Fitting a nanobody to a type III secretion chaperone

A phenylalanine in a loop marks one end of a binding site on a CesD/SycD/LcrH family type III secretion system chaperone from a Parachlamydiaceae bacterium. Beyond its ring lies a largely nonpolar stretch of helix, bordered by charged side chains. This chaperone is our target, and the binder is a 118-residue nanobody. All the structures and binding effects here come from computation, and none has been measured.

Target sequence: MDVIENYEIKLDELKKHFDSNDWETLSKEPNGIQQMLGISDAALERFYTIGCKLLEERRWEDARDVFRFLTLLNPFVHNFWMGLGIGEQTSGNYEQAGIAYVMGEATDPDDPVVHANAYQCYLALGDTVLAERSFKRALKSCERCGNEELRENLINYKANMAK

Starting nanobody: QVQLQESGGGLVQAGGSLRLSCAASGTIGVIFFAGWYRQAPGKERELVAGILIFGNTKYADSVKSRFTISRDNAKNTVYLQMNSLKPEDTAVYYCAAIFSLDPENLYWGQGTQVTVSS

The predicted pose of the binder on its target:
Amino acid sequence: MDVIENYEIKLDELKKHFDSNDWETLSKEPNGIQQMLGISDAALERFYTIGCKLLEERRWEDARDVFRFLTLLNPFVHNFWMGLGIGEQTSGNYEQAGIAYVMGEATDPDDPVVHANAYQCYLALGDTVLAERSFKRALKSCERCGNEELRENLINYKANMAK
Amino acid sequence: QVQLQESGGGLVQAGGSLRLSCAASGTIGVIFFAGWYRQAPGKERELVAGILIFGNTKYADSVKSRFTISRDNAKNTVYLQMNSLKPEDTAVYYCAAIFSLDPENLYWGQGTQVTVSS
């Protein structure tokens, strides 16, 4: 994707500025890389929309690359990490998806979807410890937000895996 | 095993200040991410302040300019300086962190109560 290739080139140029005082000051802003690259909020929203369309079209790797770029531009946006996690998970990259979902949890710890998706990733990896933790966090989040449908689906899913 | 311990909470009058500390023990690598969260009764947890390894910081709008997150890498400790406290800041405050050599885990502290009286 041309946007992803271009942003990697610009990031390499910004790395040459990492020792500057201007870079250190600006990089402390939540969206410091977005500002250094001169990317408007409107452009950020368009990139997010493109990422979502790529997921709908099942273009997993392209979607992953768009959301990875978005997480670099502003790492505090919950939905950017969710998009990255979904793109990695649907590509079968369960470790990378799990790492993205950890930042999903950090940016919104009460979102039950982040924990449900992480649970599925850790099941796929055979990591029973992380899977059980994610499952418990998913149930607790469902209770806090009142998402009884997801809660029941998770319980049933786990029960069927025991077969 | 990584353990996070909060301290510095307590009772303070409106307009006062508190400094919360979160000391990490048994750590694996450096702090990649650290955050302070708060939960008032009947509400969801809110990210109050977060800091990433490169120094990016994020604050909830309700605390911006009044609270400052910082870290001391040598002590594996994260701080939240809370100034101009309001009764609305009353909550249990939690720290959480991701360490660079264990990026699949967000570790949580047990929480410390902050109560701001009018």
């Amino acid at each position: 994707m041309d946007v992803i290739e271009n942003y990697e080139i610009k990031l390499d140029e910004l790395k040459k500025h990492f020792d500057s005082n201007d870079w250190e000051t600006l990089s402390k802003e939540p969206n410091g890389i977005q500002q250094m690259l001169g990317i408007s909020d409107a452009a950020l929203e368009r990139f997010y929309t493109i990422g979502c369309k790529l997921l709908e079209e099942r273009r997993w790797e392209d979607a992953r690359d768009v959301f990875r770029f978005l997480t670099l531009l502003n790492p505090f946006v919950h939905n950017f990490w969710m998009g990255l996690g979904i793109g990695e998970q649907t590509s079968g990259n369960y470790e990378q998806a799990g790492i993205a979902y950890v930042m999903g949890e950090a940016t919104d710890p009460d979102d039950p979807v982040v924990h449900a998706n992480a649970y599925q990733c850790y099941l796929a990896l055979g990591d029973t410890v992380l899977a059980e933790r994610s499952f418990k966090r998913a149930l607790k989040s469902c209770e806090r937000c009142g998402n009884e449908e997801l809660r029941e689906n998770l319980i049933n899913y786990k029960a069927n895996m025991a077969k | 095993q990584v353990q996070l311990q909060e301290s510095g909470g307590g009772l303070v009058q409106a307009g006062g200040s508190l400094r919360l500390s979160c000391a990490a023990s048994g750590t694996i690598g450096v702090i990649f991410f650290a955050g302070w969260y708060r939960q008032a009764p009947g509400k969801e947890r809110e990210l109050v302040a977060g800091i990433l390894i490169f120094g990016n910081t994020k604050y909830a709008d309700s605390v911006k300019s009044r609270f400052t997150i910082s870290r001391d890498n040598a002590k594996n400790t994260v701080y939240l300086q809370m100034n101009s406290l309001k009764p609305e800041d009353t909550a249990v405050y939690y720290c959480a962190a991701i360490f660079s050599l264990d990026p699949e885990n967000l570790y949580w502290g047990q929480g410390t109560q902050v109560t701001v009286s009018s």

Numbering runs sequentially along each chain, with no antibody scheme. The binder's CDR2 loop meets that phenylalanine, target F76, while CDR1, CDR3 and part of the framework cover the target from I99 to D110. Each candidate adds substitutions to the template, meaning the best design so far.

Would L to I at position 52, P to K at position 103 and L to K at position 106 tighten or loosen the grip on the target? Prediction: loosen it greatly. In the template, binder L52 rests against target P75 and F76, binder P103 against target I99, and binder L106 against target E105 and A106. The candidate cannot be placed reliably. Charged lysines may be poor replacements at these nonpolar contacts.

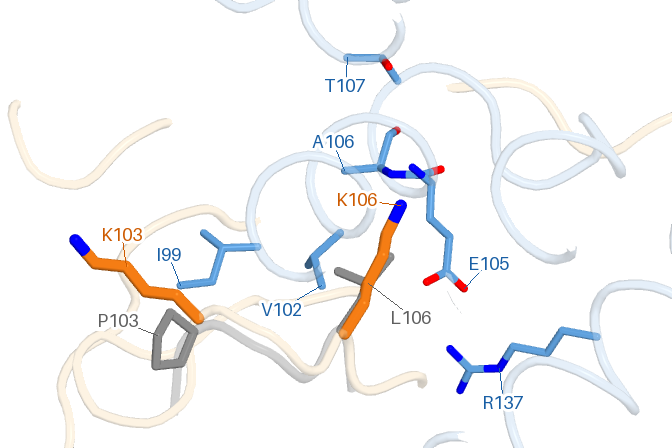
P to K at position 103 and L to K at position 106 are overlaid on the template's pose near target I99, E105 and A106, with old side chains gray, new ones orange and target residues blue. These views use one predicted model apiece and draw its polar contacts as dashes; the text counts only contacts that most of the models share.

What is the call on F to V at position 33, G to D at position 55 and I to V at position 98: keep, cut or indifferent? Prediction: cut, as modelled binding is far worse. Binder F33 and I98 together cover target V102, M103 and A106, while binder G55 grazes target S27 and K28. No dependable pose emerges, perhaps because the smaller valines leave the helix poorly covered.

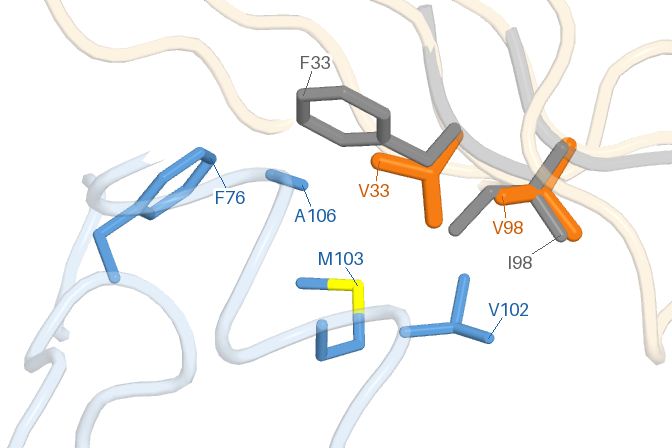
F to V at position 33 and I to V at position 98 are overlaid on the template's pose near target V102, M103 and A106.

Is a candidate with F to I at position 33 and T to I at position 57 better than the template, worse or the same? Prediction: far worse. It removes the ring lying against target M103 and A106, along with a threonine hydroxyl that hydrogen bonds to the backbone of target K28. Either loss could explain why its placement is uncertain.

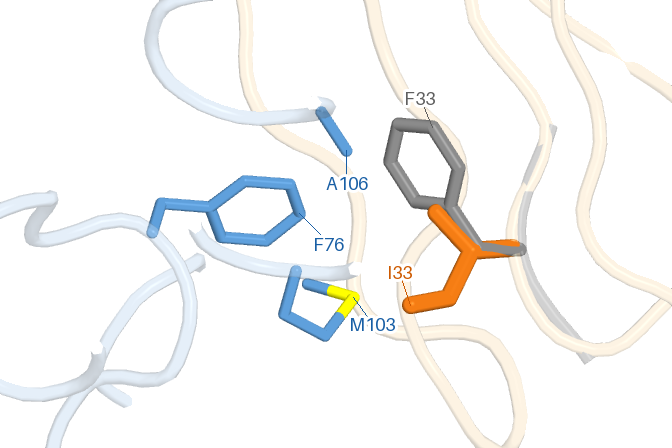
F to I at position 33 is overlaid on the template's pose near target F76, M103 and A106.

Would P to S at position 103 and L to R at position 106 make this a worse binder or a better one? Prediction: much worse. Nonpolar side chains touching target I99, E105 and A106 become polar, and no convincing complex forms. Arginine might seem a natural partner for target E105, but a nearby opposite charge need not repay lost packing.

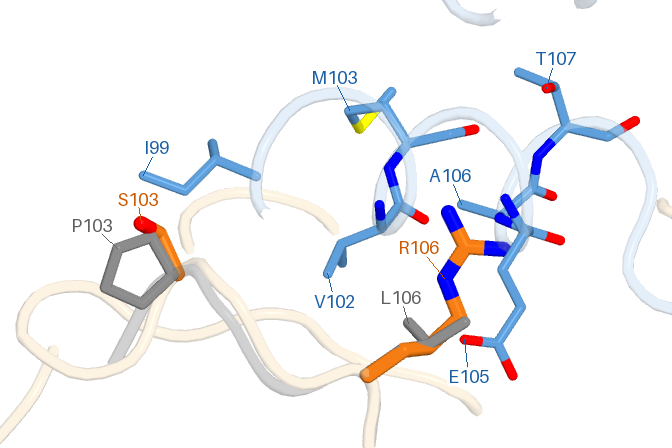
P to S at position 103 and L to R at position 106 are overlaid on the template's pose near target I99, E105 and A106.

Would G to Q at position 50 and L to I at position 106 tighten or loosen the grip? Prediction: loosen it sharply. Binder G50 only brushes target F76, and there may be little room for a side chain. Isoleucine branches closer to the backbone than leucine and could fit differently against target E105 and A106. Without a trustworthy pose, both explanations stay open.

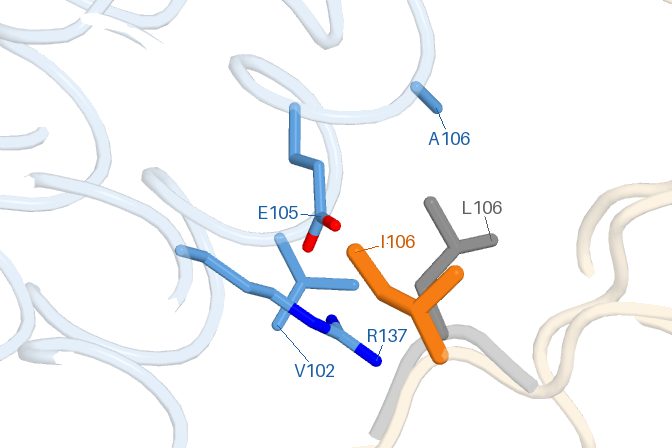
L to I at position 106 is overlaid on the template's pose near target V102, E105 and A106.

Keep, cut or indifferent: K to Y at position 58 with E to R at position 104? Prediction: keep, as modelled binding improves. Binder E104 sits near two other acids, target E95 and D127. Arginine replaces that repulsion with a salt bridge to D127 and lies against target Y122 and L130. Its backbone keeps a hydrogen bond to Y122 and loses one to target R133. At position 58, lysine touches target P30 and F76, whereas tyrosine touches only F76.

Relief of the charge clash is a plausible cause, though the tyrosine may contribute. Both substitutions enter the template.

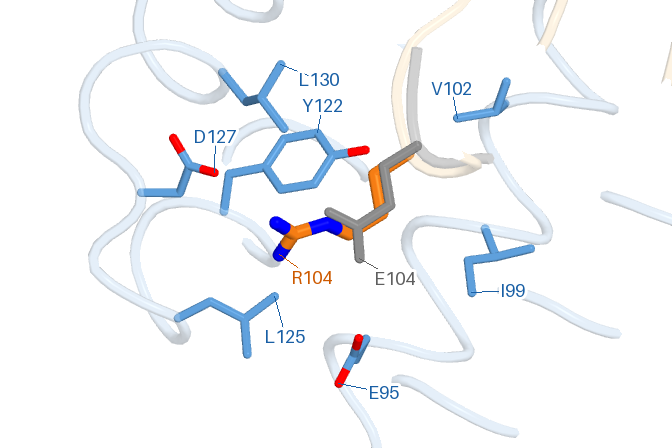
E to R at position 104 is shown with target E95, Y122, D127 and L130.

Is a candidate with S to I at position 100, P to L at position 103 and N to H at position 105 better than this new template, worse or the same? Prediction: far worse. Binder S100 has no lasting target contact, binder P103 meets target I99, and binder N105 hydrogen bonds to target R133. The candidate finds no reliable position, possibly because losing the rigid proline reshapes CDR3.

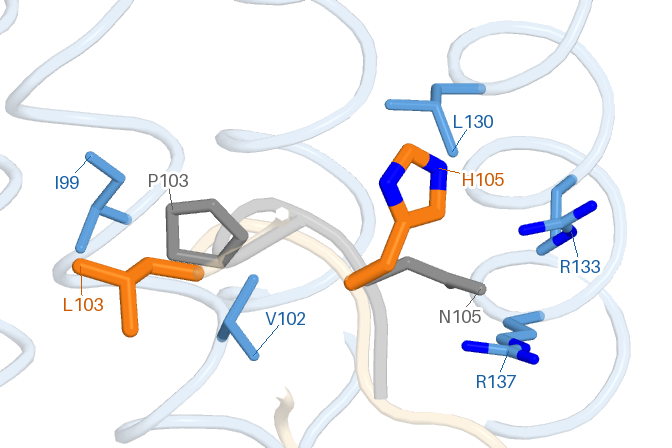
P to L at position 103 and N to H at position 105 are overlaid on the template's pose near target I99, R133 and R137.

Would L to F at position 52, S to A at position 100 and N to G at position 105 make binding worse or better? Prediction: much worse. Phenylalanine may crowd target P75 and F76 where leucine fits, and glycine removes the side chain that engages target R133. The modelled complex is too uncertain to confirm either effect.

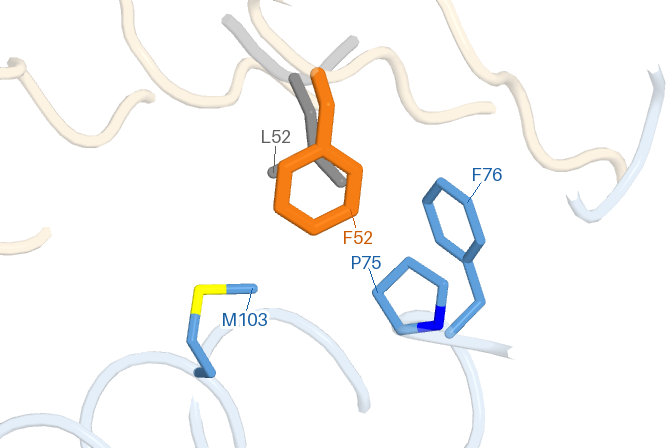
L to F at position 52 is shown with target P75, F76 and M103.

Would L to I at position 52, Y to R at position 58 and R to S at position 104 tighten or loosen the grip? Prediction: loosen it. Binder I52 still meets target P75 and F76, and binder R58 touches target P30 as well as F76. Binder N56 even gains a backbone hydrogen bond to target S27, and binder E44 is no longer close to the like charge of target D108.

Serine at position 104, however, keeps only the backbone bond to target Y122, giving up the packing against target Y122 and L130 and the salt bridge. Those losses may outweigh the gains.

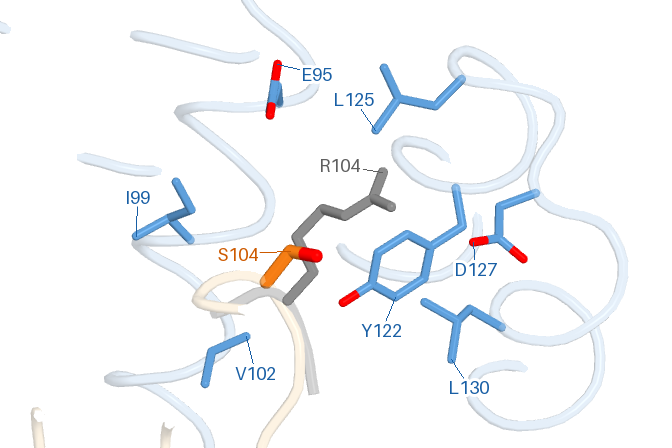
R to S at position 104 is shown with target Y122, D127 and L130.

What is the call on G to E at position 50, N to L at position 105 and L to F at position 106: keep, cut or indifferent? Prediction: cut, with far weaker binding expected. The candidate puts a charge beside target F76, removes the amide that bonds to target R133 and adds bulk over target A106. It has no credible pose to show which matters most.

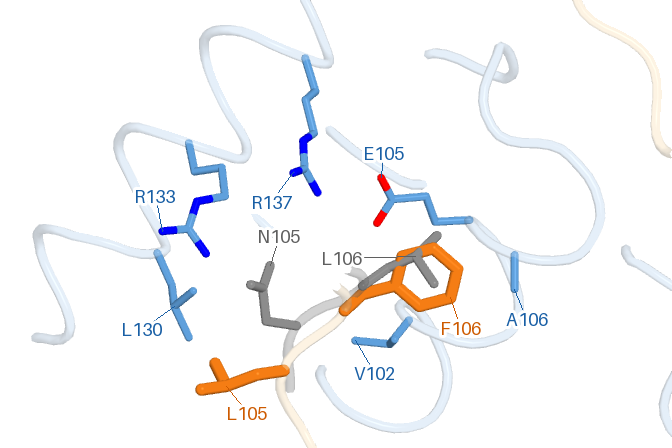
N to L at position 105 and L to F at position 106 are overlaid on the template's pose near target E105, A106 and R133.

Is a candidate with L to E at position 52, Y to E at position 58 and R to F at position 104 better, worse or the same? Prediction: far worse. Binder L52 and Y58 both lean on target F76, and glutamates probably make poor neighbors for that ring. Phenylalanine also cannot pair with target D127 as arginine does. Where this nanobody would sit is unresolved.

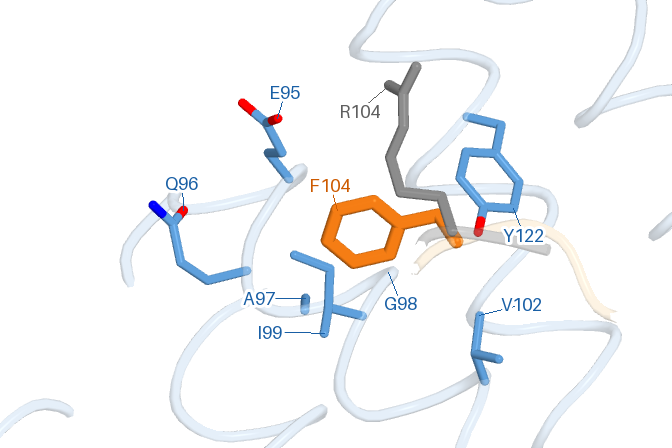
R to F at position 104 is overlaid on the template's pose near target E95, I99 and Y122.

Would Y to V at position 58, N to D at position 105 and L to R at position 106 make a worse binder or a better one? Prediction: much worse. Aspartate near target R133 and arginine near target E105 look complementary, yet no clear binding arrangement appears. The cost may lie in placing a charge over target A106 or offering target F76 a smaller partner.

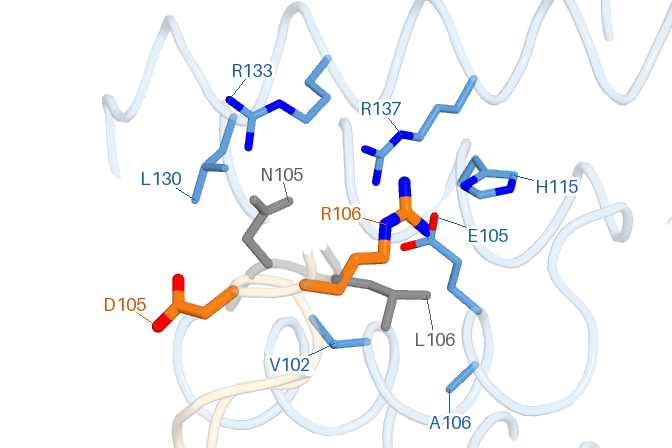
N to D at position 105 and L to R at position 106 are overlaid on the template's pose near target E105, A106 and R133.

Would F to Y at position 32 and N to H at position 105 tighten or loosen the grip? Prediction: likely neither. Either ring at position 32 only skims target M103, and histidine preserves asparagine's hydrogen bond and packing with target R133. This suggests that the earlier candidate containing H105 suffers mainly from its changes at position 100 or 103. The template stays as it is.

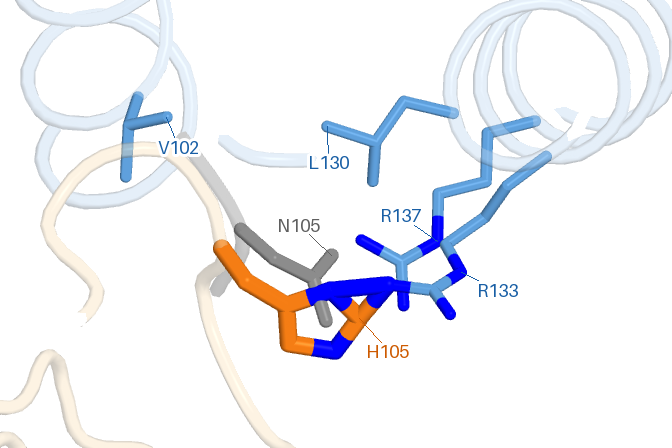
N to H at position 105 is shown with target L130, R133 and R137.

Keep, cut or indifferent: G to F at position 55 with L to F at position 106? Prediction: cut, as computed binding worsens. Binder F55 makes only glancing contact with target S27 and K28. Binder F106 retains leucine's contacts, reaches target V102 and adds a backbone hydrogen bond to target R137, while binder N56 gains one to target S27. These extra contacts do not explain the decline.

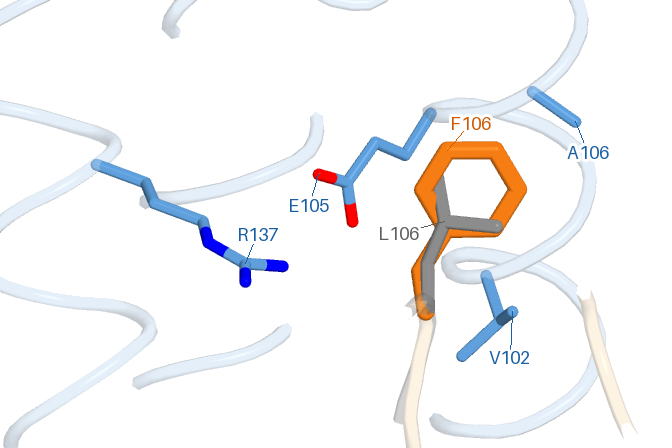
L to F at position 106 is shown with target V102, E105, A106 and R137.

Is a candidate with F to Y at position 32, T to E at position 57 and R to Q at position 104 better, worse or the same? Prediction: better. Binder Y32 loses the faint contact with target M103. Binder E57 keeps the backbone-to-backbone bond with target K28 but lacks threonine's side-chain bond. Binder Q104 still rests on target Y122, without the backbone bond, the salt bridge or the contact with target L130. Meanwhile, binder N56 gains a hydrogen bond to the backbone of target P30.

The contacts do not readily account for the gain, but the salt bridge appears dispensable here. All three substitutions enter the template.

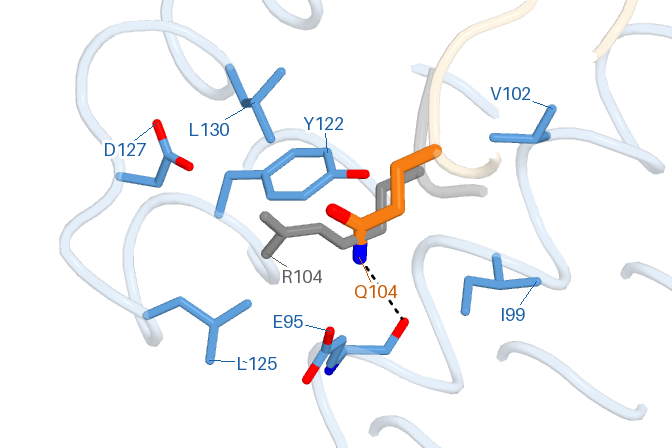
R to Q at position 104 is shown with target Y122, D127 and L130.

Would L to F at position 52, Y to L at position 58 and L to I at position 106 make binding worse or better? Prediction: much worse. The side chains facing target P75, F76, E105 and A106 stay hydrophobic, yet the candidate cannot be positioned with any certainty. Shape probably matters at these contacts, beyond greasiness alone.

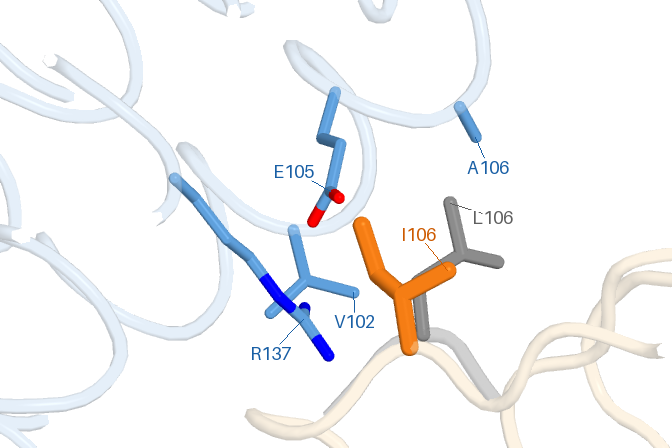
L to I at position 106 is overlaid on the template's pose near target V102, E105 and A106.

Would E to G at position 57 and L to Y at position 106 tighten or loosen the grip? Prediction: loosen it greatly. Glycine could still make the backbone bond to target K28, but may leave that segment too flexible. Tyrosine may be too bulky for leucine's place against target E105 and A106. No well-defined complex emerges to separate these possibilities.

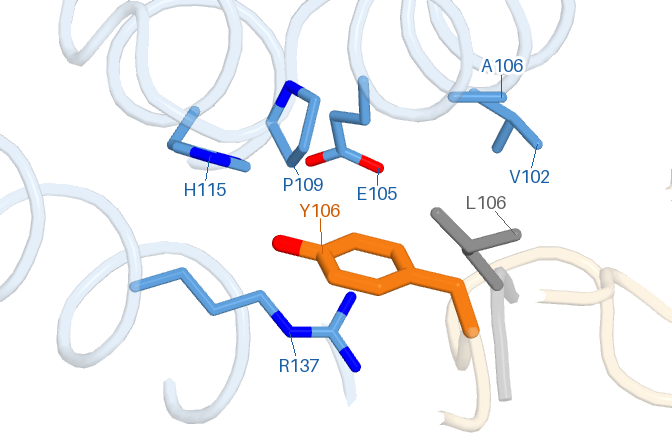
L to Y at position 106 is shown with target V102, E105, A106 and P109.

The best design overall carries F to Y at position 32, T to E at position 57, K to Y at position 58 and E to Q at position 104. It is predicted to bind far better than the starting nanobody, with a confidently modelled interface.

Final nanobody: QVQLQESGGGLVQAGGSLRLSCAASGTIGVIYFAGWYRQAPGKERELVAGILIFGNEYYADSVKSRFTISRDNAKNTVYLQMNSLKPEDTAVYYCAAIFSLDPQNLYWGQGTQVTVSS

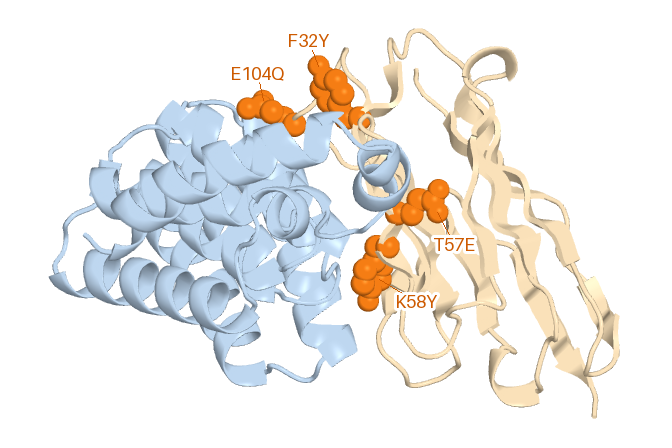
The whole final complex shows the target in pale blue and the binder in pale orange, with side chains that differ from the start as orange spheres.

What does this target want from a binder? Every candidate changes several positions, so single-residue preferences are inferences. The predictions favor well-fitted hydrophobic side chains over target V102, M103 and A106, supplied by binder F33, I98 and L106. Every candidate that replaces L106 fares worse, whether with a charge, a ring or isoleucine. Binder framework residues Y37, R45 and W108, never varied, surround target P109 and add hydrogen bonds and a salt bridge nearby.

Around target F76, the predictions favor leucine at binder position 52 and tyrosine at 58, with binder N56 and the backbone of position 57 hydrogen bonding to the target backbone from K28 to P30. At binder position 104 they favor a long, polar, non-acidic side chain against target Y122, such as glutamine or arginine. At position 105, asparagine or histidine suits target R133.

The changes to avoid, by these predictions, are charges at the hydrophobic contacts, smaller side chains at binder positions 33 and 98, and larger ones in place of binder G50 and G55. Binder P103 also looks worth keeping, perhaps for loop shape, although it is not among the final design's main contacts.